Substitutions in a minibinder designed against RidA

The target is the bacterial enamine deaminase RidA.

Target sequence: MPYSTIATPEAKPVANYKMATRMDGGRLLYISGQVAWDAGGNIVGKGDVRAQARQTFQNLRGVLQAAGGDLESLMKITTYITKIEDFPLVAEVRRETFPSELPASTLIVVKSLFHPDFLIEVEGVAAV

Starting binder sequence: ERLRIISSFEEEGEDEDGNPYLTVFLGLNDGRLVIVIIEEDGTYTITVTDKDGNSETYTVTVNL

A model of the two together, with the target as the first chain:
């Protein structure tokens, strides 16, 4: 693995993510925020945060694969949602999506993404 | 409006010492997220309330 994880009894996670990750090898990759667009630029899963999360992670995976990595290459994700009460559904999709543990993670609730039909956006940092 | 749980997810995890736990996430129709971490087996009832005294419950059975 191109990174290791760091834990401390002084800061325990409340979900399945790591408090910190450290790059041990590979090259640093910053990934622009992904949203629920398909390749044709159509919004997928309007009003459906599960469908949007699945498409968003699929798009994130596509960028990672183009760089020679995959979801396990992610060291950090930042997830933006527009309603905090949607988080259980996002957590469910994350559990389905990642083959192992989640990387370091931040969740932020925003008033809007750059199109009001987007319910979720995910950006990442990877070691590939 | 009547308080409702509109989304939920239960996620098993382990701390860094390998001790298992269950995290329960509850999304409420009033725009709240409730997080409960359970570290022991059993059946638990989680009660969520609003300022007006309305309540809703979520029951979870934990078998770690």
């Amino acid at each position: 693995m191109p990174y290791s994880t760091i834990a401390t009894p002084e800061a325990k996670p409340v979900a399945n993510y790591k408090m910190a990750t450290r790059m041990d090898g590979g090259r640093l990759l910053y990934i622009s925020g992904q949203v629920a667009w398909d390749a044709g630029g159509n919004i997928v899963g309007k009003g459906d945060v599960r469908a949007q999360a699945r498409q968003t992670f699929q798009n994130l995976r596509g960028v990672l694969q183009a760089a020679g990595g995959d979801l396990e290459s992610l060291m950090k994700i930042t997830t933006y949602i527009t309603k905090i009460e949607d988080f259980p559904l996002v957590a469910e999709v994350r559990r389905e999506t990642f083959p192992s543990e989640l990387p370091a993670s931040t969740l932020i609730v925003v008033k809007s993404l750059f199109h009001p039909d987007f319910l979720i956006e995910v950006e990442g940092v990877a070691a590939v | 409006e009547r308080l409702r749980i509109i989304s939920s997810f239960e996620e098993e995890g382990e701390d860094e010492d390998g001790n298992p736990y269950l995290t329960v996430f509850l999304g409420l129709n009033d725009g709240r997220l409730v997080i409960v971490i359970i570290e022991e087996d059993g059946t638990y009832t989680i009660t969520v309330t609003d300022k007006d005294g309305n309540s809703e419950t979520y029951t979870v059975t934990v078998n770690l």

All structures and outcomes described here are computed predictions, not measurements, and real binding may differ.

Checked in silico, E12R looks about as good as the starting design, which remains the incumbent. On the binder's first strand, Glu12 only grazes target Arg95, whereas Arg12 makes a backbone hydrogen bond to target Asn16. That bond does not use the new charge and brings no evident benefit.

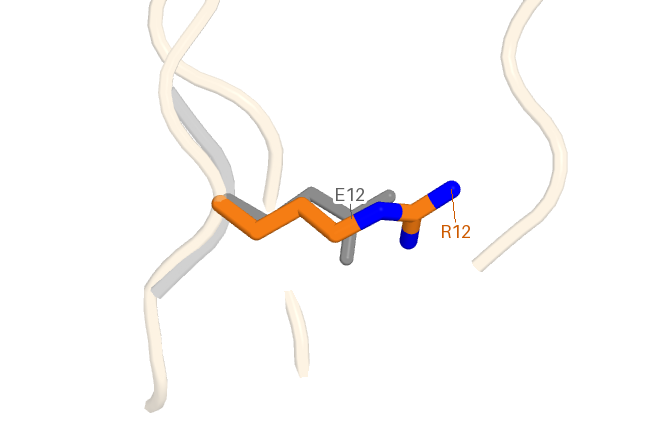
Close-up of E12R, with the old side chain gray and the new one orange; target residues, blue in these close-ups, are too distant to appear here. In every panel, a dashed line is a polar contact in that particular model; the text follows the consensus of the predictions, so the two can differ.

The predicted affinity conferred by T23W/L26V trails that of the incumbent. Thr23, on the binder's second strand, hydrogen bonds to the backbone of target Val14; Trp23 rests against that residue without the bond. Binder Glu11 also loses its hydrogen bond to target Asn16, while position 26 stays marginal. The lost bonds are a plausible cause, although neither substitution is tested alone.

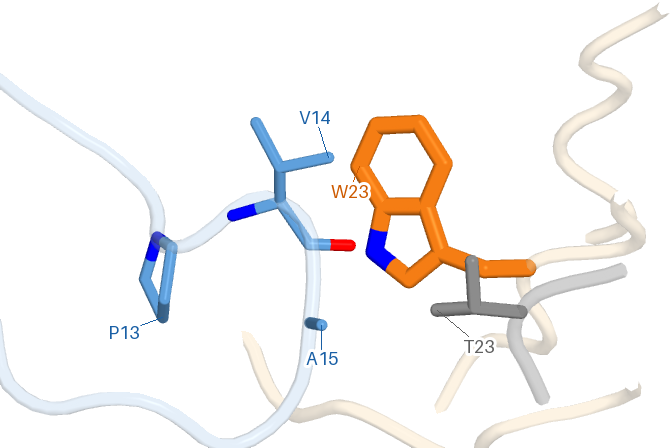
T23W beside target Pro13, Val14 and Ala15.

In the S7E/D15L variant, modelled recognition of the target is far poorer than in the incumbent, and the binder cannot be placed reliably. Binder Ser7 normally hydrogen bonds to the backbone of target Glu85 and lies against Pro88 and Leu89, while binder Asp15 only brushes target Lys12. A longer, acidic side chain beside Glu85 is therefore the likelier problem.

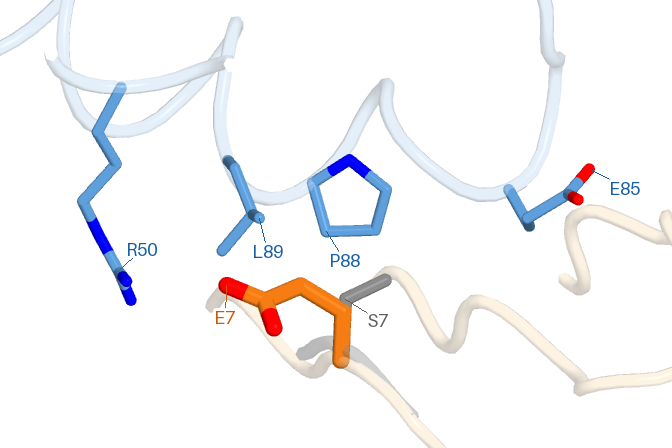
S7E overlaid on the earlier design's pose, with target Arg50, Glu85, Pro88 and Leu89.

With F9I/E16M, the binder's predicted hold on the target is essentially unchanged, and neither substitution is kept. Binder Ile9 meets the same helical target residues as Phe9 (Pro88, Ala91, Glu92 and Arg95), suggesting that a ring is not essential there. In the binder's loop, Met16 extends contact from target Ala7 to Thr8 and Pro9, but some packing is lost elsewhere.

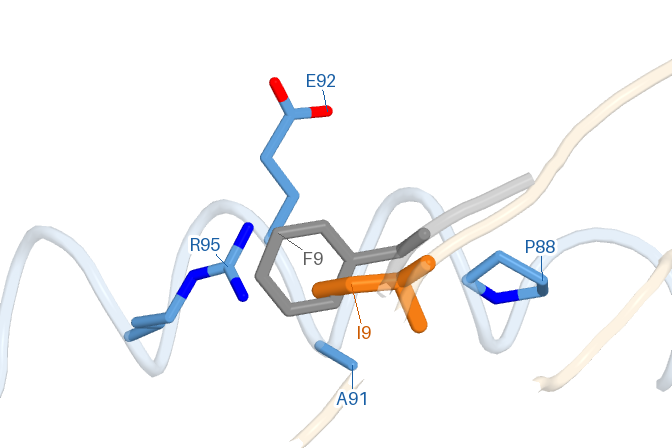
F9I with target Pro88, Ala91, Glu92 and Arg95.

The model indicates that E12P/G31K strengthens the interface, and this variant becomes the incumbent. Binder Pro12 lies against target Arg95 and forms a backbone hydrogen bond to it, where Glu12 made little contact. On the binder's third strand, Lys31 supplies a side chain that reaches target Glu85. Their opposite charges may help, though no salt bridge is seen, and either substitution could account for the gain.

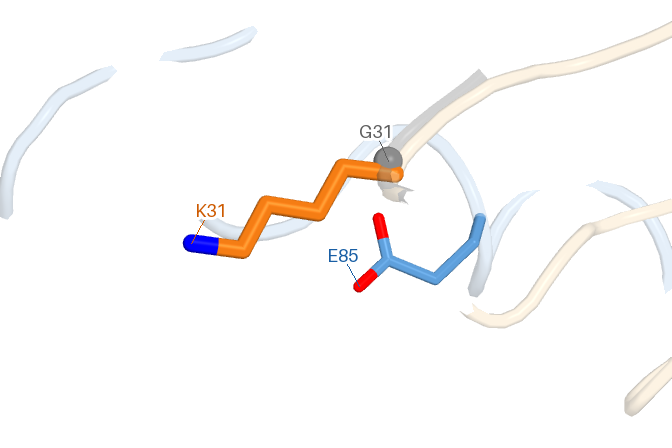
G31K next to target Glu85.

Evaluated in silico, S8P/P12R looks like a large downgrade. Binder Arg12 keeps neither of Pro12's interactions with target Arg95, and position 8 remains at the fringe of target Pro88. Because arginine at 12 was tolerated in the starting design, suspicion also falls on Pro8, which lacks an amide hydrogen and could distort the strand between binder Ser7 and Phe9.

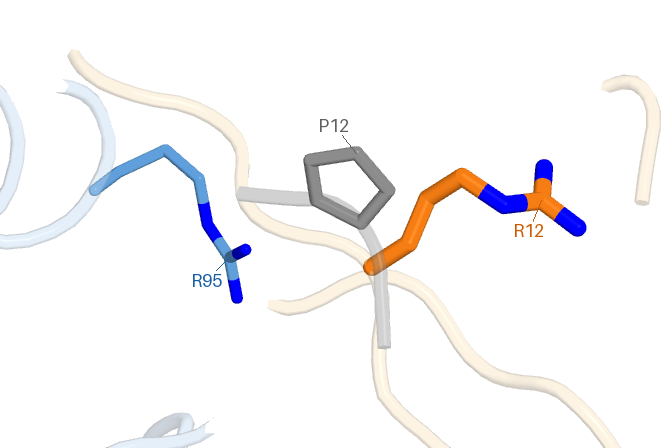
P12R with target Arg95.

The computed affinity conferred by P12E/G27A falls far below that of the incumbent. Restoring binder Glu12 gives up the interactions with target Arg95. On the second strand, Ala27 presses a methyl group against target Glu85 and Pro88, which glycine scarcely reached, and binder Lys31 loses its contact with Glu85. Crowding at position 27 may thus compound the loss at 12.

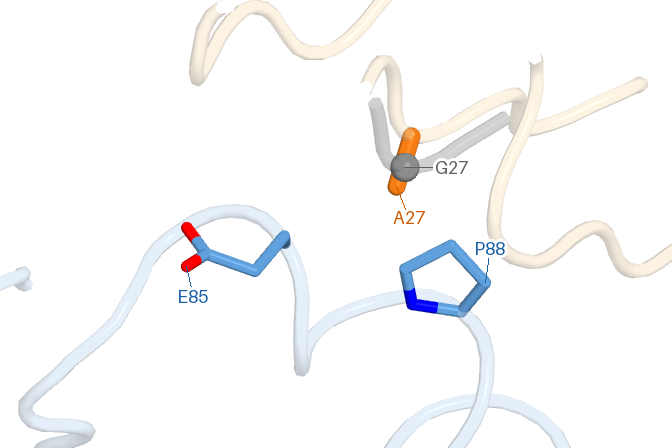
G27A beside target Glu85 and Pro88.

In the K31G/L33N variant, predicted recognition is much poorer than in the incumbent, with no dependable binding geometry. Gly31 removes the binder side chain that met target Glu85. Asn33 puts a polar amide where binder Leu33 covered target Ile84, Phe87 and Pro88. Since the starting design docks with Gly31, the mismatch with this hydrophobic patch probably matters more.

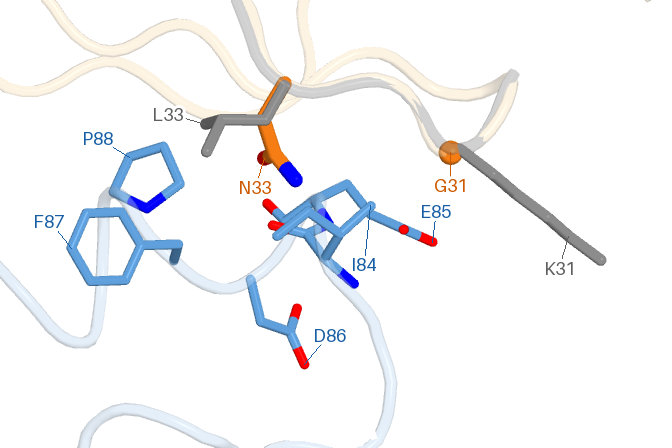
L33N and K31G overlaid on the earlier design's pose, with target Ile84, Glu85, Phe87 and Pro88.

With S7W/I37V, the binder's modelled hold loosens sharply, and its placement becomes uncertain. Val37 shortens a binder side chain that touched target Val14. The more drastic change is Trp7, whose indole is probably too large for the space serine occupies among target Glu85, Pro88 and Leu89.

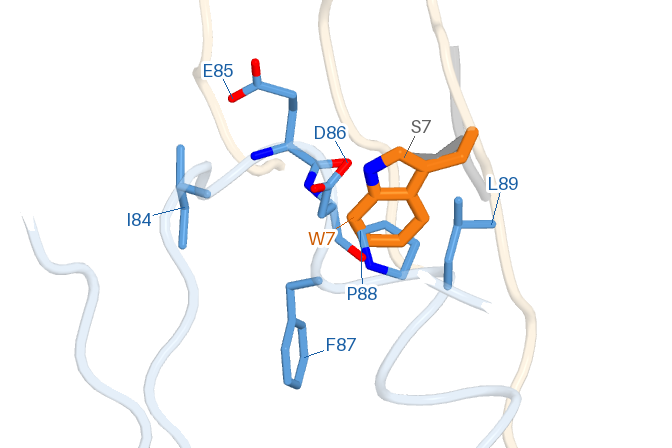
S7W overlaid on the earlier design's pose, with target residues Ile84 through Leu89.

According to the model, E16F leaves the interface about as strong as before, so the incumbent stays. Binder Phe16 spans target Ala7, Thr8 and Pro9, whereas Glu16 meets only Ala7, and binder Tyr21 gains contacts with target Lys12 and Pro13. Possibly offsetting this, binder Phe25 trades target Ala91 for Val14, and binder Ile37 loses Val14.

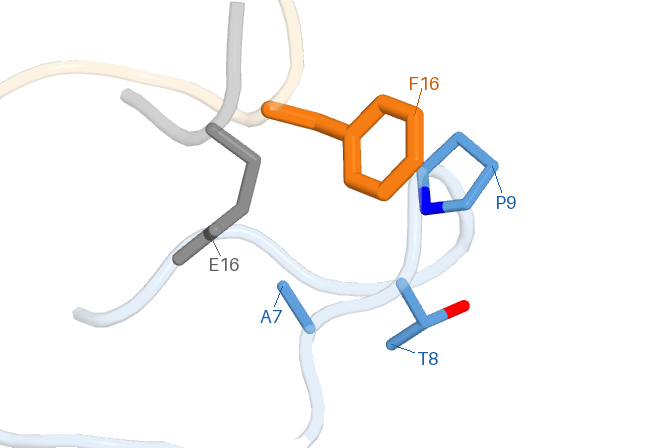
E16F with target Ala7, Thr8 and Pro9.

Checked in silico, S7Y looks like a severe downgrade. No reliable complex emerges, and this time the effect belongs to binder position 7 alone. Tyrosine retains a hydroxyl but presumably holds it too far out to reproduce serine's bond to the backbone of target Glu85. Together with the glutamate and tryptophan variants, this suggests a site with room only for a small residue.

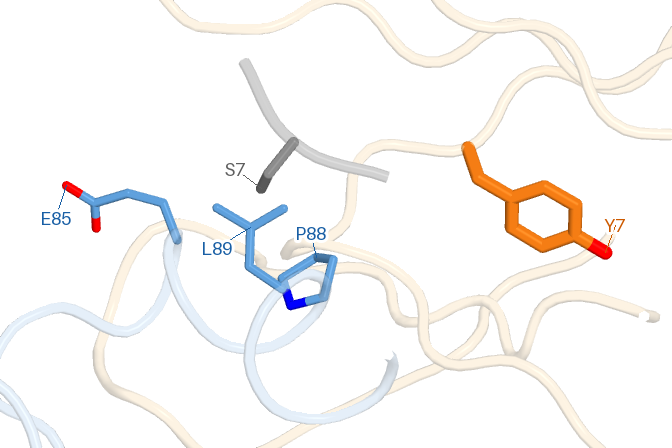
S7Y overlaid on the earlier design's pose, with target Glu85, Pro88 and Leu89.

The predicted affinity conferred by P12R/G13L exceeds that of the incumbent, and both substitutions are carried forward alongside Lys31. Binder Gly13 had no persistent contact, whereas Leu13 lies against Ala15 and Asn16 in the target's loop. Binder Arg12 loses proline's packing but keeps the backbone bond to target Arg95, with which binder Glu11 now forms a salt bridge. Arg12 brought no gain in earlier variants, so the added nonpolar surface of Leu13 is a plausible contributor, though it is not isolated.

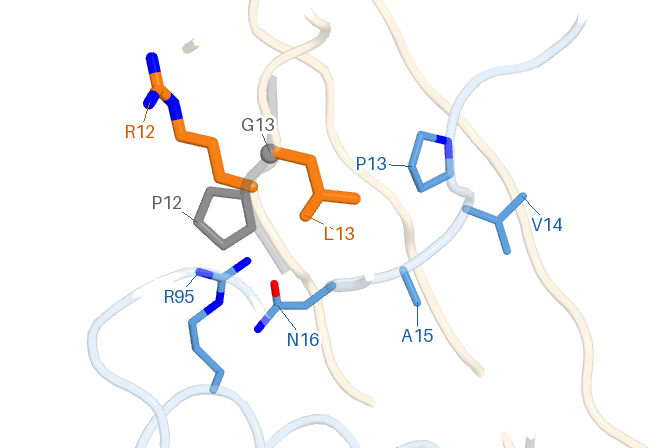
G13L and P12R with target Pro13, Val14, Ala15, Asn16 and Arg95.

In the L28V/N63D variant, computed recognition roughly equals that of the incumbent, which is retained. Binder residue 28 only skims target Glu85 as either leucine or valine, and residue 63 has no lasting contact in either form, consistent with the neutral result.

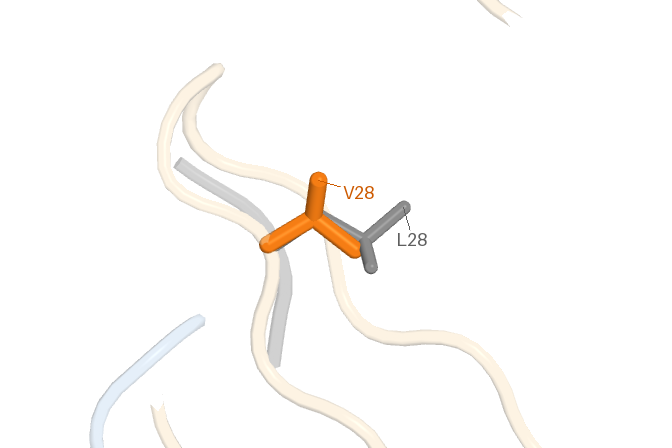
L28V, with no target residue near enough to be drawn.

With Y21L/E39Q, the binder's expected hold on the target loosens. In the incumbent, binder Tyr21 lies along target Lys12 and hydrogen bonds to the backbone of Pro13, while binder Glu39 forms a salt bridge with Lys12. Leucine lacks the hydroxyl and glutamine the charge, and neither maintains contact. Binder Glu11 and Thr23 also lose their bonds to the target backbone, suggesting that the polar contacts along this loop support one another.

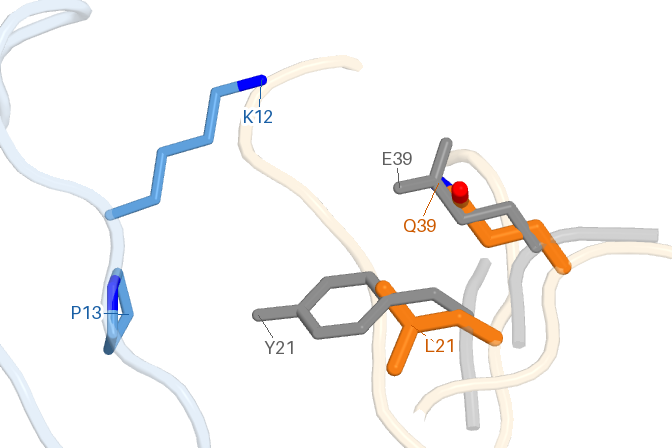
Y21L and E39Q with target Lys12 and Pro13.

The model finds that S8L/E16Y leaves interface strength about the same, and the pair is not adopted. Binder Tyr16 extends contact from target Ala7 to Thr8 and Pro9, while Leu8, like serine, hardly reaches target Pro88. Binder Glu11 loses its packing against target Arg95 and binder Arg12 its bond to it, which may cancel any gain.

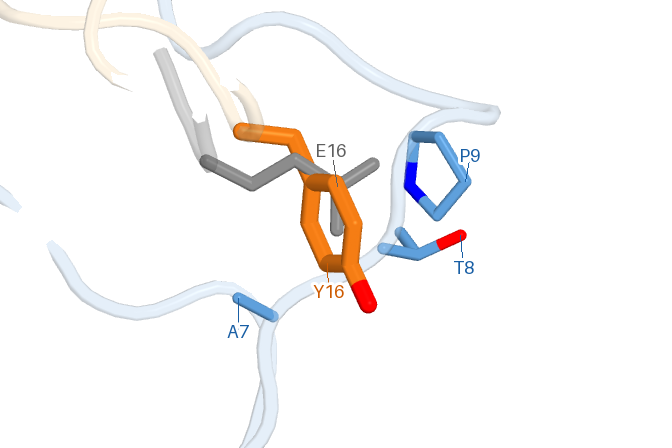
E16Y with target Ala7, Thr8 and Pro9, the old binder overlaid on the new pose.

The modelled affinity conferred by L13F/F25L trails that of the incumbent. Binder Phe13 adds contact with target Val14, but Leu25 keeps only target Phe87 and Pro88, where Phe25 also reached Ala15 and Ala91. The hydrogen bonds from binder Glu11 to target Asn16 and binder Arg12 to target Arg95 disappear too. Leucine may be too small to bridge the target's loop and helix, or Phe13 may disturb its own strand.

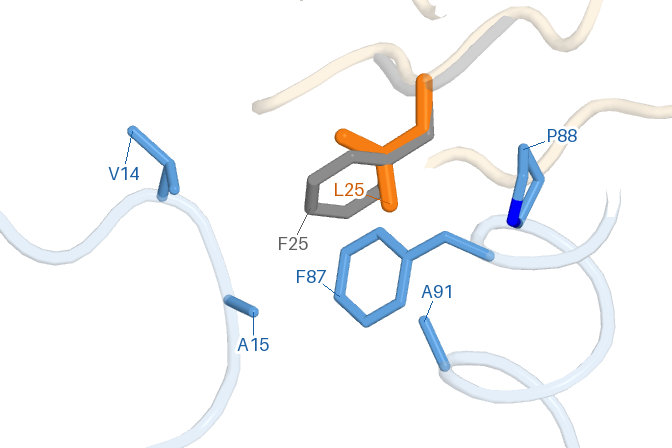
F25L among target Val14, Ala15, Phe87, Pro88 and Ala91.

In the Y21V/K31N variant, predicted recognition is far poorer than in the incumbent. Binder Val21 loses tyrosine's contacts with target Lys12 and Pro13, and the shorter, neutral Asn31 scarcely reaches target Glu85. Binder Arg12 and Thr23 also lose their hydrogen bonds to the target. Weakening the loop and helix contacts together may explain the size of the drop.

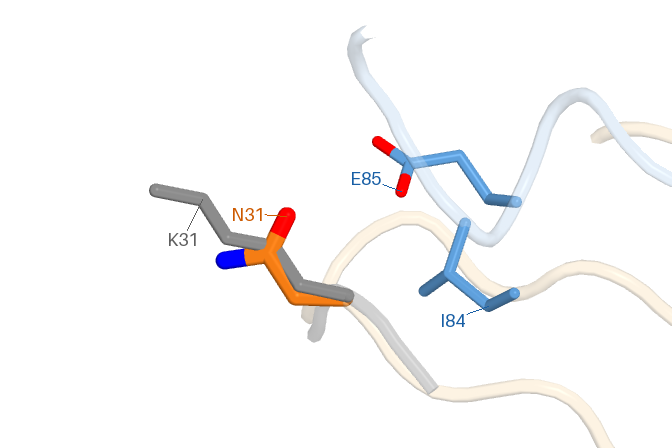
K31N beside target Ile84 and Glu85.

With E16F, now made in the design carrying Arg12 and Leu13, the binder's predicted hold tightens, and the substitution is kept. The ring again covers target Ala7, Thr8 and Pro9, a largely nonpolar stretch of which glutamate met only Ala7, while binder Ile37 loses target Val14. The same substitution was neutral with Pro12 and Gly13, so its benefit appears to depend on these neighbors; the contacts do not clearly show why.

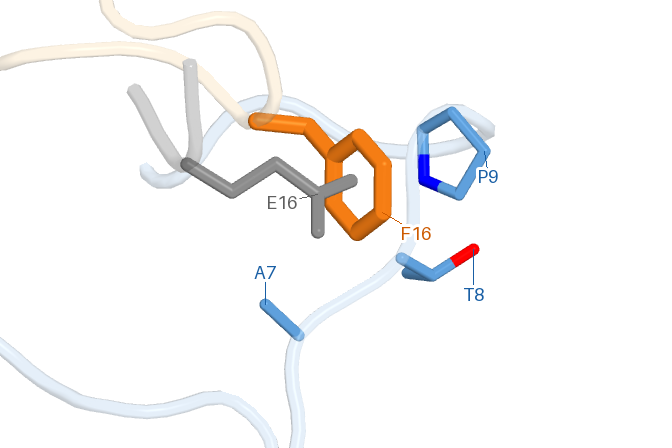
E16F against target Ala7, Thr8 and Pro9.

This variant, E12R/G13L/E16F/G31K relative to the start, is the best overall. It is predicted to be far better than the starting design, and its interface is modelled with confidence.

Final binder sequence: ERLRIISSFEERLEDFDGNPYLTVFLGLNDKRLVIVIIEEDGTYTITVTDKDGNSETYTVTVNL

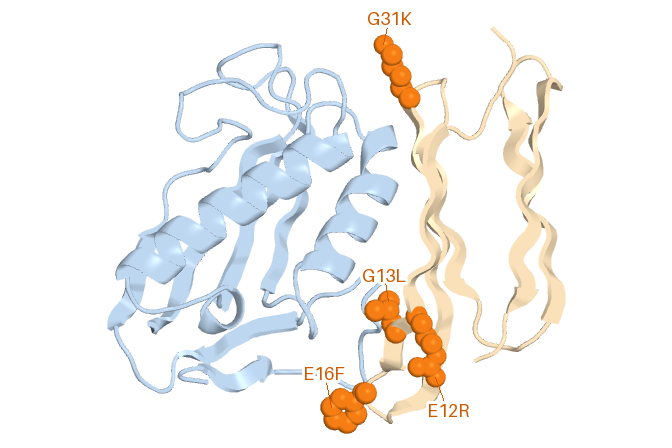
The final complex, with the target pale blue, the binder pale orange and side chains that differ from the start as orange spheres.

The predictions favor a binder that engages both the target's helical surface from Ile84 to Arg95 and its loop from Ala7 to Asn16. Facing the helical surface, they favor a small hydrogen-bonding serine at binder position 7, hydrophobic side chains at 9 and 33, and probably lysine at 31, with Phe25 spanning the two regions. Facing the loop, they favor binder Glu11, Tyr21 and Thr23 for hydrogen bonds to the target backbone, Glu39 opposite target Lys12, and leucine at 13 accompanied by phenylalanine at 16. Binder position 12 bonds to target Arg95 through its backbone, as either proline or arginine in a suitable context. The clearest thing to avoid is bulk at position 7. Paired substitutions also argue, less directly, against proline at 8, tryptophan at 23, enlarging Gly27, a polar residue at 33, and smaller aliphatic replacements for Tyr21 or Phe25.